Biochemist: The target is a TonB C-terminal domain-containing protein from Christiangramia.

Target sequence: MKKNILKNLALGWMLLFAASAFAQDEAVPFAVADKAPAYPGCENLSGEALQDCTSQKIINFVNSNFDTSLGKKLGIVGSTRIVVQFKIDADGNTIDVRSRSLDNDATVRERLQTEANRVVEKLPNMKPAEKEGKKVAILYSLPIQFEVPKTTEEKN

Starting binder: MSLFEEMKEKFAEMPEEEVVKEIKELFPDDLIEVLELLANNLGPAEDEDGNPVYIKTTMYRLREVEEQ

Structural biologist: Every structure and binding outcome here is computed rather than measured.

Biochemist: If we swap in Glu36 to Lys and Tyr60 to Asp, does the binder hold on any differently?

Structural biologist: Yes, its predicted hold is far weaker, with no reliable placement. Binder Glu36 only grazes the target, but Tyr60, in the second strand, pairs its backbone with target Ser141 and rests against Pro143. A small, charged aspartate probably covers that proline poorly. The starting design remains the incumbent.

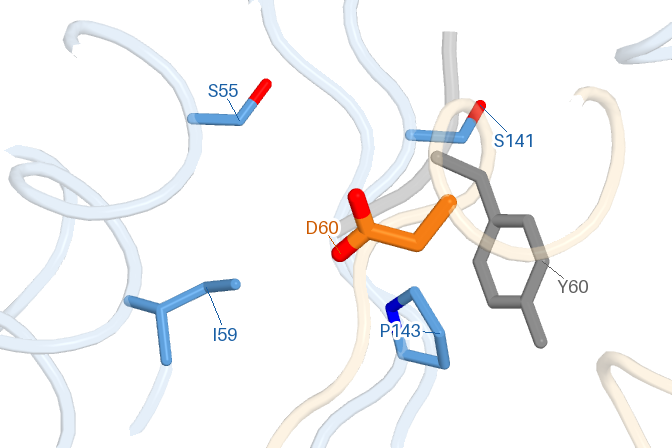
Tyr60 to Asp near target Ser141 and Pro143, with the old side chain gray, the new one orange and target residues blue. In every panel, a dashed line is a polar contact in that particular model; a bond that most other predictions lack is treated as absent in the text.

Biochemist: How would you categorise Phe27 to Ile, Ile32 to Glu and Lys56 to Arg?

Structural biologist: Strongly affinity-reducing, by prediction, and the docking is uncertain. The binder's loop residue Phe27 lies against target Val83, Gln85 and Arg98 through Arg100. Ile32 is peripheral and Lys56 binds through its backbone, so losing the broad aromatic ring is my main suspect.

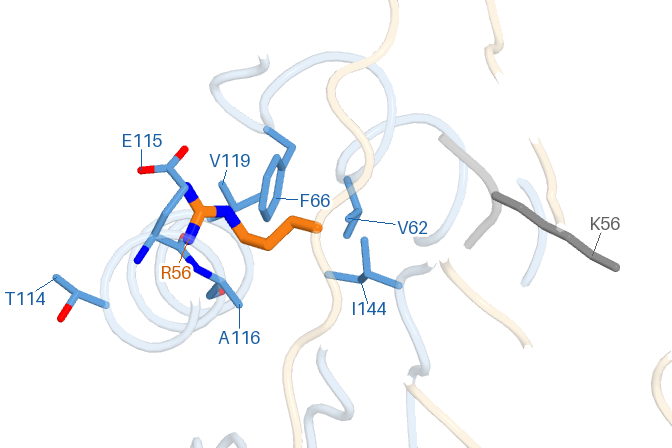
Lys56 to Arg, overlaid on the incumbent's pose, with target Val62, Phe66 and Ile144.

Biochemist: Do Phe11 to Tyr, Val53 to Tyr and Glu64 to Ala enhance binding?

Structural biologist: No, they reduce predicted binding and leave the pose in doubt. In the incumbent, Phe11 meets target Gln145 and Glu147, Val53 meets Thr68, and Glu64 skims Phe30 and Leu139. Tyrosine might be too bulky at 53, but the effects can't be separated.

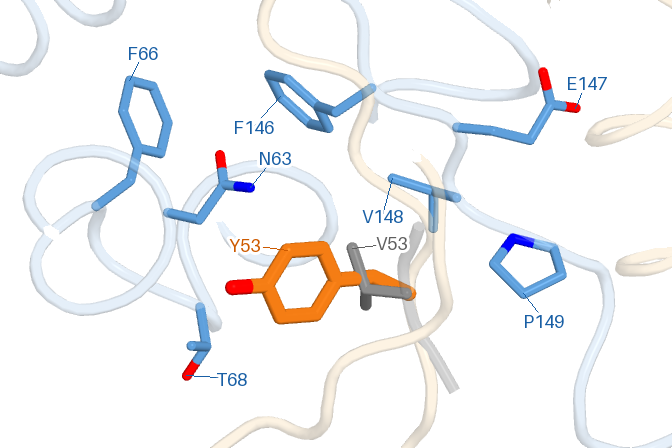
Val53 to Tyr beside target Thr68 and Phe146.

Biochemist: Evaluate Ala39 to Ser, Asn41 to Asp and Leu62 to His: better, worse or equivalent?

Structural biologist: About equivalent in the model, so the incumbent stays. The binder's Ser39 and Asp41 hydrogen-bond to target Gln56, replacing contacts with Ser55 and Asn60. His62 keeps leucine's backbone pairing with target Leu139, loses Gln85 and adds a hydrogen bond to Ser141. These exchanges may simply balance.

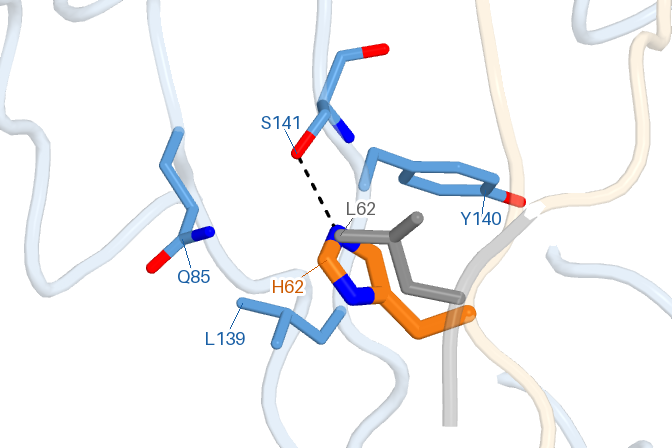
Leu62 to His among target Gln85, Leu139, Tyr140 and Ser141.

Biochemist: Any binding penalty from Lys8 to Arg, Arg61 to Gln and Glu64 to Leu?

Structural biologist: Yes, a large predicted penalty, with no dependable complex. Binder Lys8 has no lasting contact and Glu64 only marginal ones, whereas Arg61 leans on target Ile138 and Tyr140. Glutamine may lack the reach to replace it.

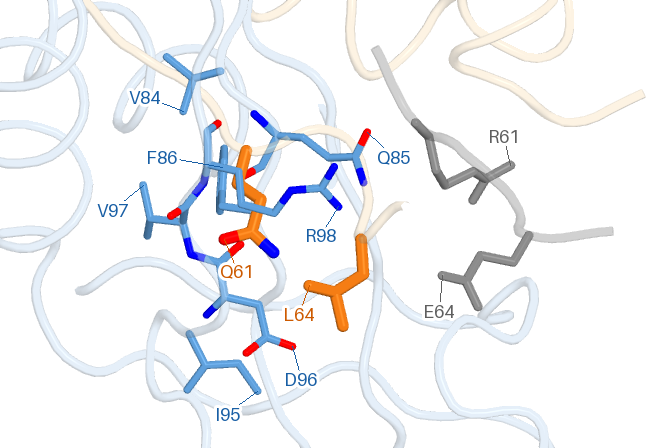
Arg61 to Gln and Glu64 to Leu, overlaid on the incumbent's pose, with target Gln85, Phe86 and Arg98.

Biochemist: Following Asn41 to Arg, Val53 to Thr and Tyr54 to Ala, how does the binder compare with the incumbent?

Structural biologist: It is expected to bind far worse, and its position is unresolved. Alanine removes the ring that covers target Pro149, arginine may disturb Asn41's hydrogen bonds to target Asn60 and Asn63, and threonine makes the contact with target Thr68 more polar. Any could contribute.

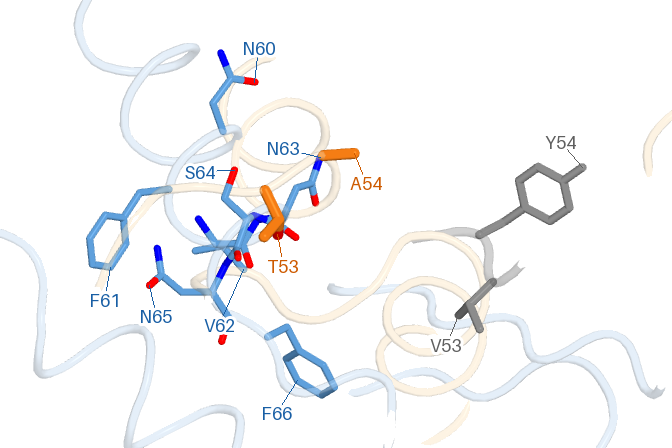
Tyr54 to Ala and Val53 to Thr, overlaid on the incumbent's pose, with target Asn63 and Phe66.

Biochemist: With Phe11 to Leu and Asn40 to Phe, does the grip change?

Structural biologist: Not really; the prediction is much as before, and neither is kept. From the binder's first helix, Leu11 touches target Gln145 and Glu147 just as phenylalanine does, suggesting a ring isn't essential there. Position 40 only brushes the target with either side chain.

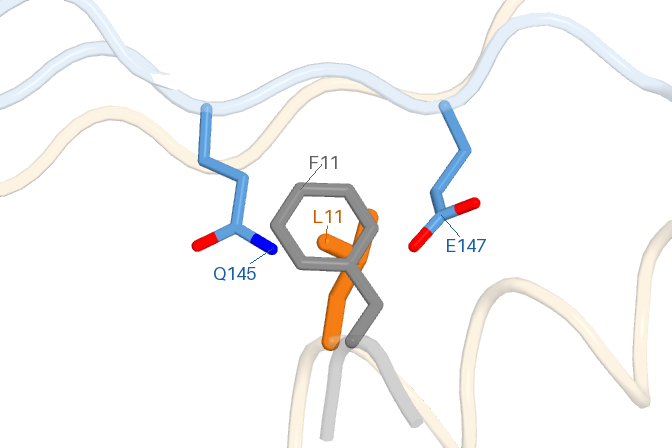
Phe11 to Leu beside target Gln145 and Glu147.

Biochemist: Which category fits Asp29 to Glu and Thr57 to Val?

Structural biologist: Affinity-enhancing, as computed, so this candidate becomes the incumbent. The binder's loop residue Asp29 has no steady partner, but the longer glutamate forms salt bridges with target Arg98 and Arg100. Val57 gives up threonine's hydrogen bond to target Asn63 while still nestling against Ile59, Val62 and Leu142, a greasy patch that plausibly prefers a methyl to a hydroxyl. Either substitution could supply the gain.

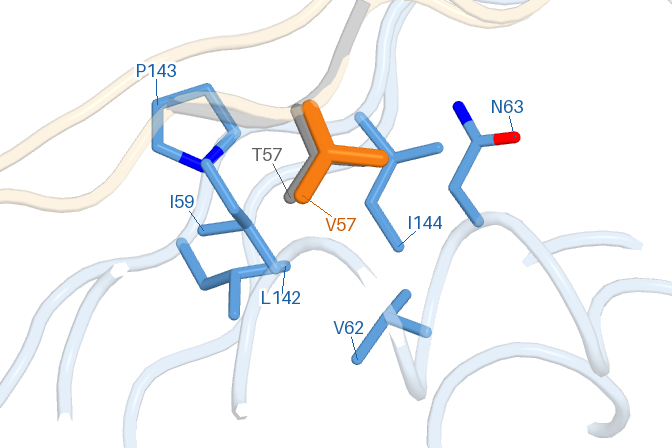
Thr57 to Val among target Ile59, Val62, Asn63 and Leu142.

Biochemist: Is binding enhanced by Met59 to Arg and Leu62 to Ile?

Structural biologist: No, predicted binding drops sharply, and no trustworthy pose emerges. Binder Met59 sits among target Ser55, Ile58, Ile59 and Tyr140, largely nonpolar surroundings where a charge would probably be costly. Isoleucine's different branching might also alter the fit at target Leu139.

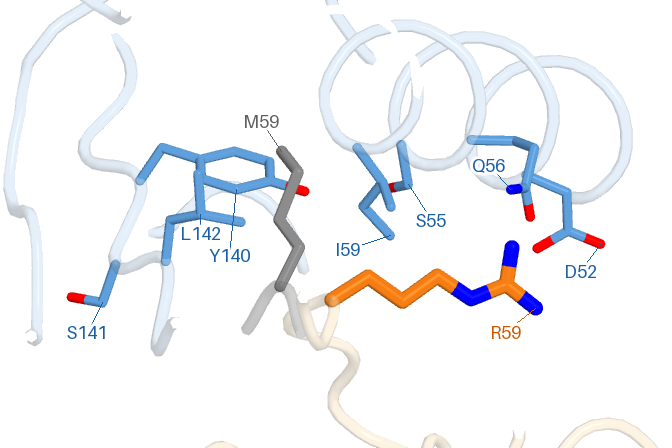
Met59 to Arg near target Ser55, Ile59 and Tyr140.

Biochemist: Phe27 to Trp, Pro28 to Trp and Arg61 to Ile: better, worse or equivalent?

Structural biologist: A far worse binder in the model, with uncertain placement. Adjacent tryptophans may crowd or reshape the binder loop facing target Arg98 through Arg100. Arg61, which lies along target Tyr140, is also shortened, so the loop isn't the only suspect.

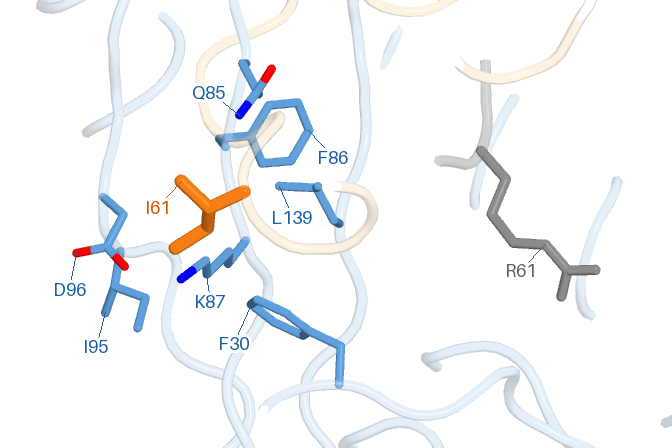
Arg61 to Ile, overlaid on the incumbent's pose, with target Phe30, Lys87 and Leu139.

Biochemist: Is there a penalty for Phe27 to Gln, Ala39 to His and Val57 to Trp?

Structural biologist: Yes, a heavy computed one, without a convincing complex. The binder loses its loop ring and gains bulk where Ala39 meets target Ser55 and where Val57 meets Ile59, Val62 and Leu142. Those sites take serine and threonine respectively, so they may only have room for small residues.

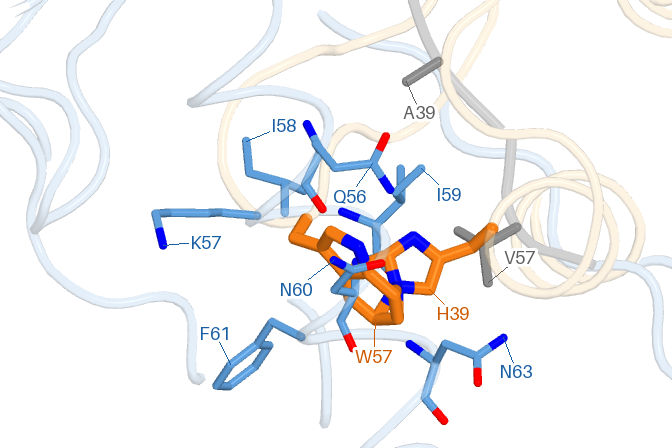
Val57 to Trp and Ala39 to His, overlaid on the incumbent's pose, with target Gln56, Ile59 and Asn63.

Biochemist: After Phe11 to Tyr, Lys56 to Tyr and Tyr60 to Trp, how does it compare with the incumbent?

Structural biologist: It is predicted to bind far better, and all three carry forward. Binder Tyr11 stays against target Gln145 and now hydrogen-bonds to Glu147. Tyr56 and Trp60 preserve the backbone pairing with target Gln145 and Ser141, and the larger indole may cover Pro143 more fully. The contacts change too little to explain the size of the gain. Tyr11 also appears in an earlier losing candidate, so it guarantees nothing alone.

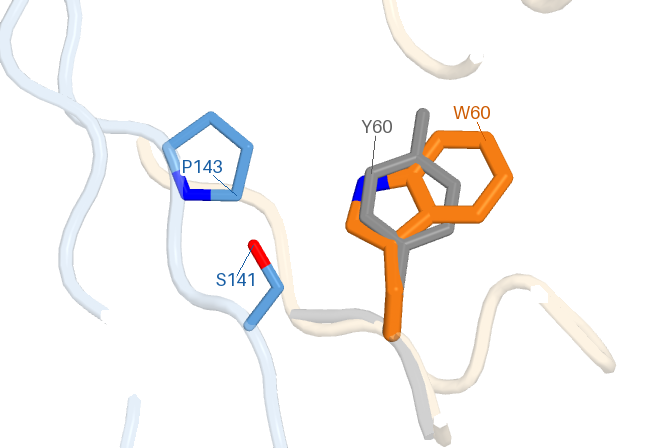
Tyr60 to Trp beside target Ser141 and Pro143.

Biochemist: If we bring in Leu26 to Val, Asn41 to Leu and Glu64 to Asp, does it hold differently?

Structural biologist: Yes, the modelled hold is far weaker and the arrangement doubtful. In the incumbent, Leu26 on the second helix contacts target Val83, Arg100 and Leu102, and Glu64 now forms a salt bridge with Lys87. Shorter side chains may fall short of both sites, while leucine cannot make Asn41's side-chain hydrogen bond to target Asn60.

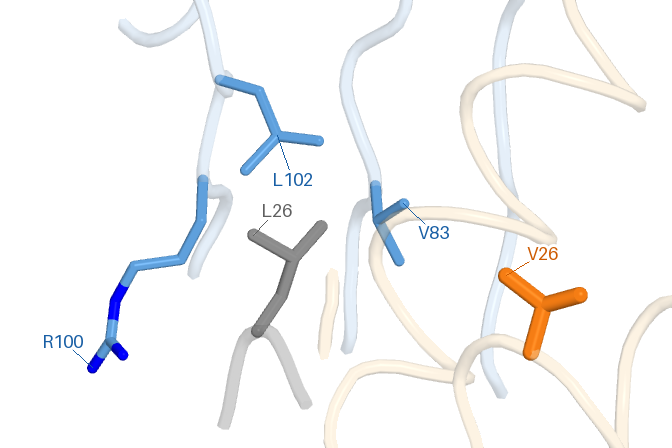
Leu26 to Val, overlaid on the incumbent's pose, with target Val83, Arg100 and Leu102.

Biochemist: How do you classify Met7 to Ile, Val19 to Ile and Asn41 to Lys?

Structural biologist: Strongly affinity-reducing in the prediction, with no settled pose. Binder Met7 touches target Glu147 and Val19 touches Pro143, and both stay hydrophobic. Lysine is the more drastic change, putting a long, charged chain beside target Ile59 and Asn60, though its effect isn't isolated.

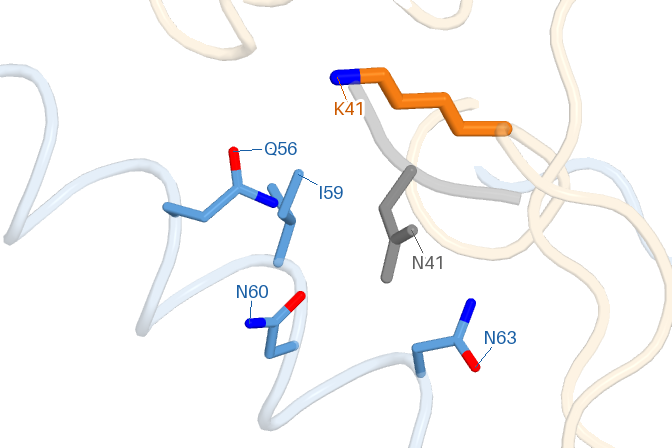
Asn41 to Lys, overlaid on the incumbent's pose, with target Ile59, Asn60 and Asn63.

Biochemist: Do Asn41 to Lys, Met59 to Ala and Arg61 to Glu improve binding?

Structural biologist: No, expected binding falls steeply, and the docking is unreliable. Besides repeating that lysine, the candidate strips away most of Met59's side chain, probably leaving a gap by target Ile58 and Tyr140. It also reverses the charge of Arg61, which in the incumbent hydrogen-bonds to target Gln51.

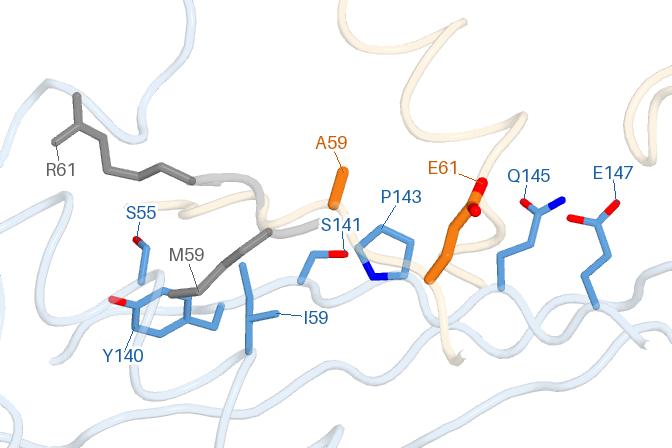
Met59 to Ala and Arg61 to Glu, with target Ser55, Ile59 and Tyr140.

Biochemist: What is the verdict on Met7 to Ile, Leu35 to Glu and Gly43 to Met?

Structural biologist: A better binder by prediction, and the new incumbent. Binder Ile7 retains the contact with target Glu147, and position 35 stays peripheral. Gly43, in the first strand, scarcely reaches target Asn63, whereas methionine lies against both Asn63 and Ser64. That added surface is a plausible, though unproven, source of the gain.

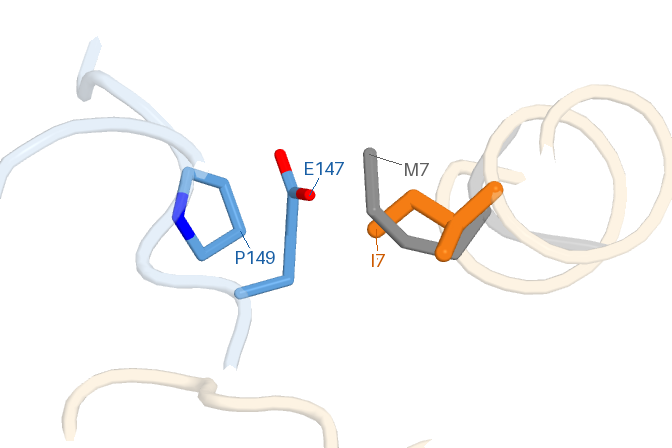
Met7 to Ile near target Glu147 and Pro149.

Biochemist: Which design is best overall?

Structural biologist: That last candidate, predicted to bind far better than the start, with a confidently modelled interface. It carries Ile7, Tyr11, Glu29, Glu35, Met43, Tyr56, Val57 and Trp60.

Final binder: MSLFEEIKEKYAEMPEEEVVKEIKELFPEDLIEVEELLANNLMPAEDEDGNPVYIYVTMWRLREVEEQ

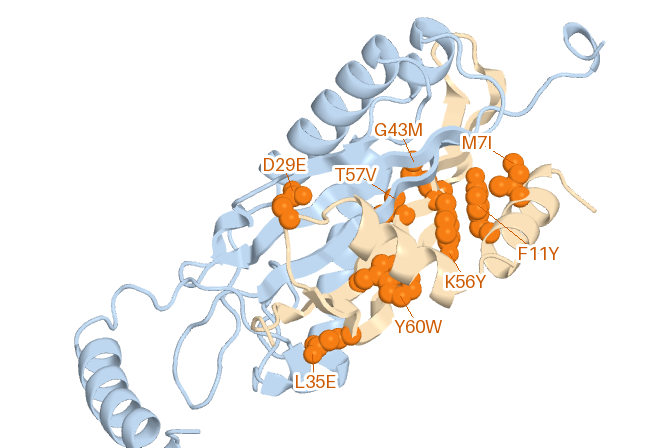
The final complex, with the target pale blue, the binder pale orange and side chains differing from the start as orange spheres.

Biochemist: What does this target want from a binder?

Structural biologist: The predictions favor a strand, binder residues 54 to 62, paired with the target's backbone from Leu139 to Glu147. Along it they favor compact valine at 57 and methionine at 59 against the target's hydrophobic patch, aromatics at 54 and 60 over its prolines, tyrosine at 56 and arginine at 61.

Around that strand, they favor binder Leu26 and Phe27, acidic residues at 29 and 30 facing target Arg98 and Arg100, and Glu64 reaching target Lys87. Binder Tyr11 and Met43 add contacts at the edges.

They argue against charge or truncation at binder position 59, aspartate at 60, bulk at 39 and 57, replacing Phe27 or Arg61, and long or greasy residues at 41, where asparagine and aspartate are tolerated. Because the substitutions come in groups, each single-position preference is an inference.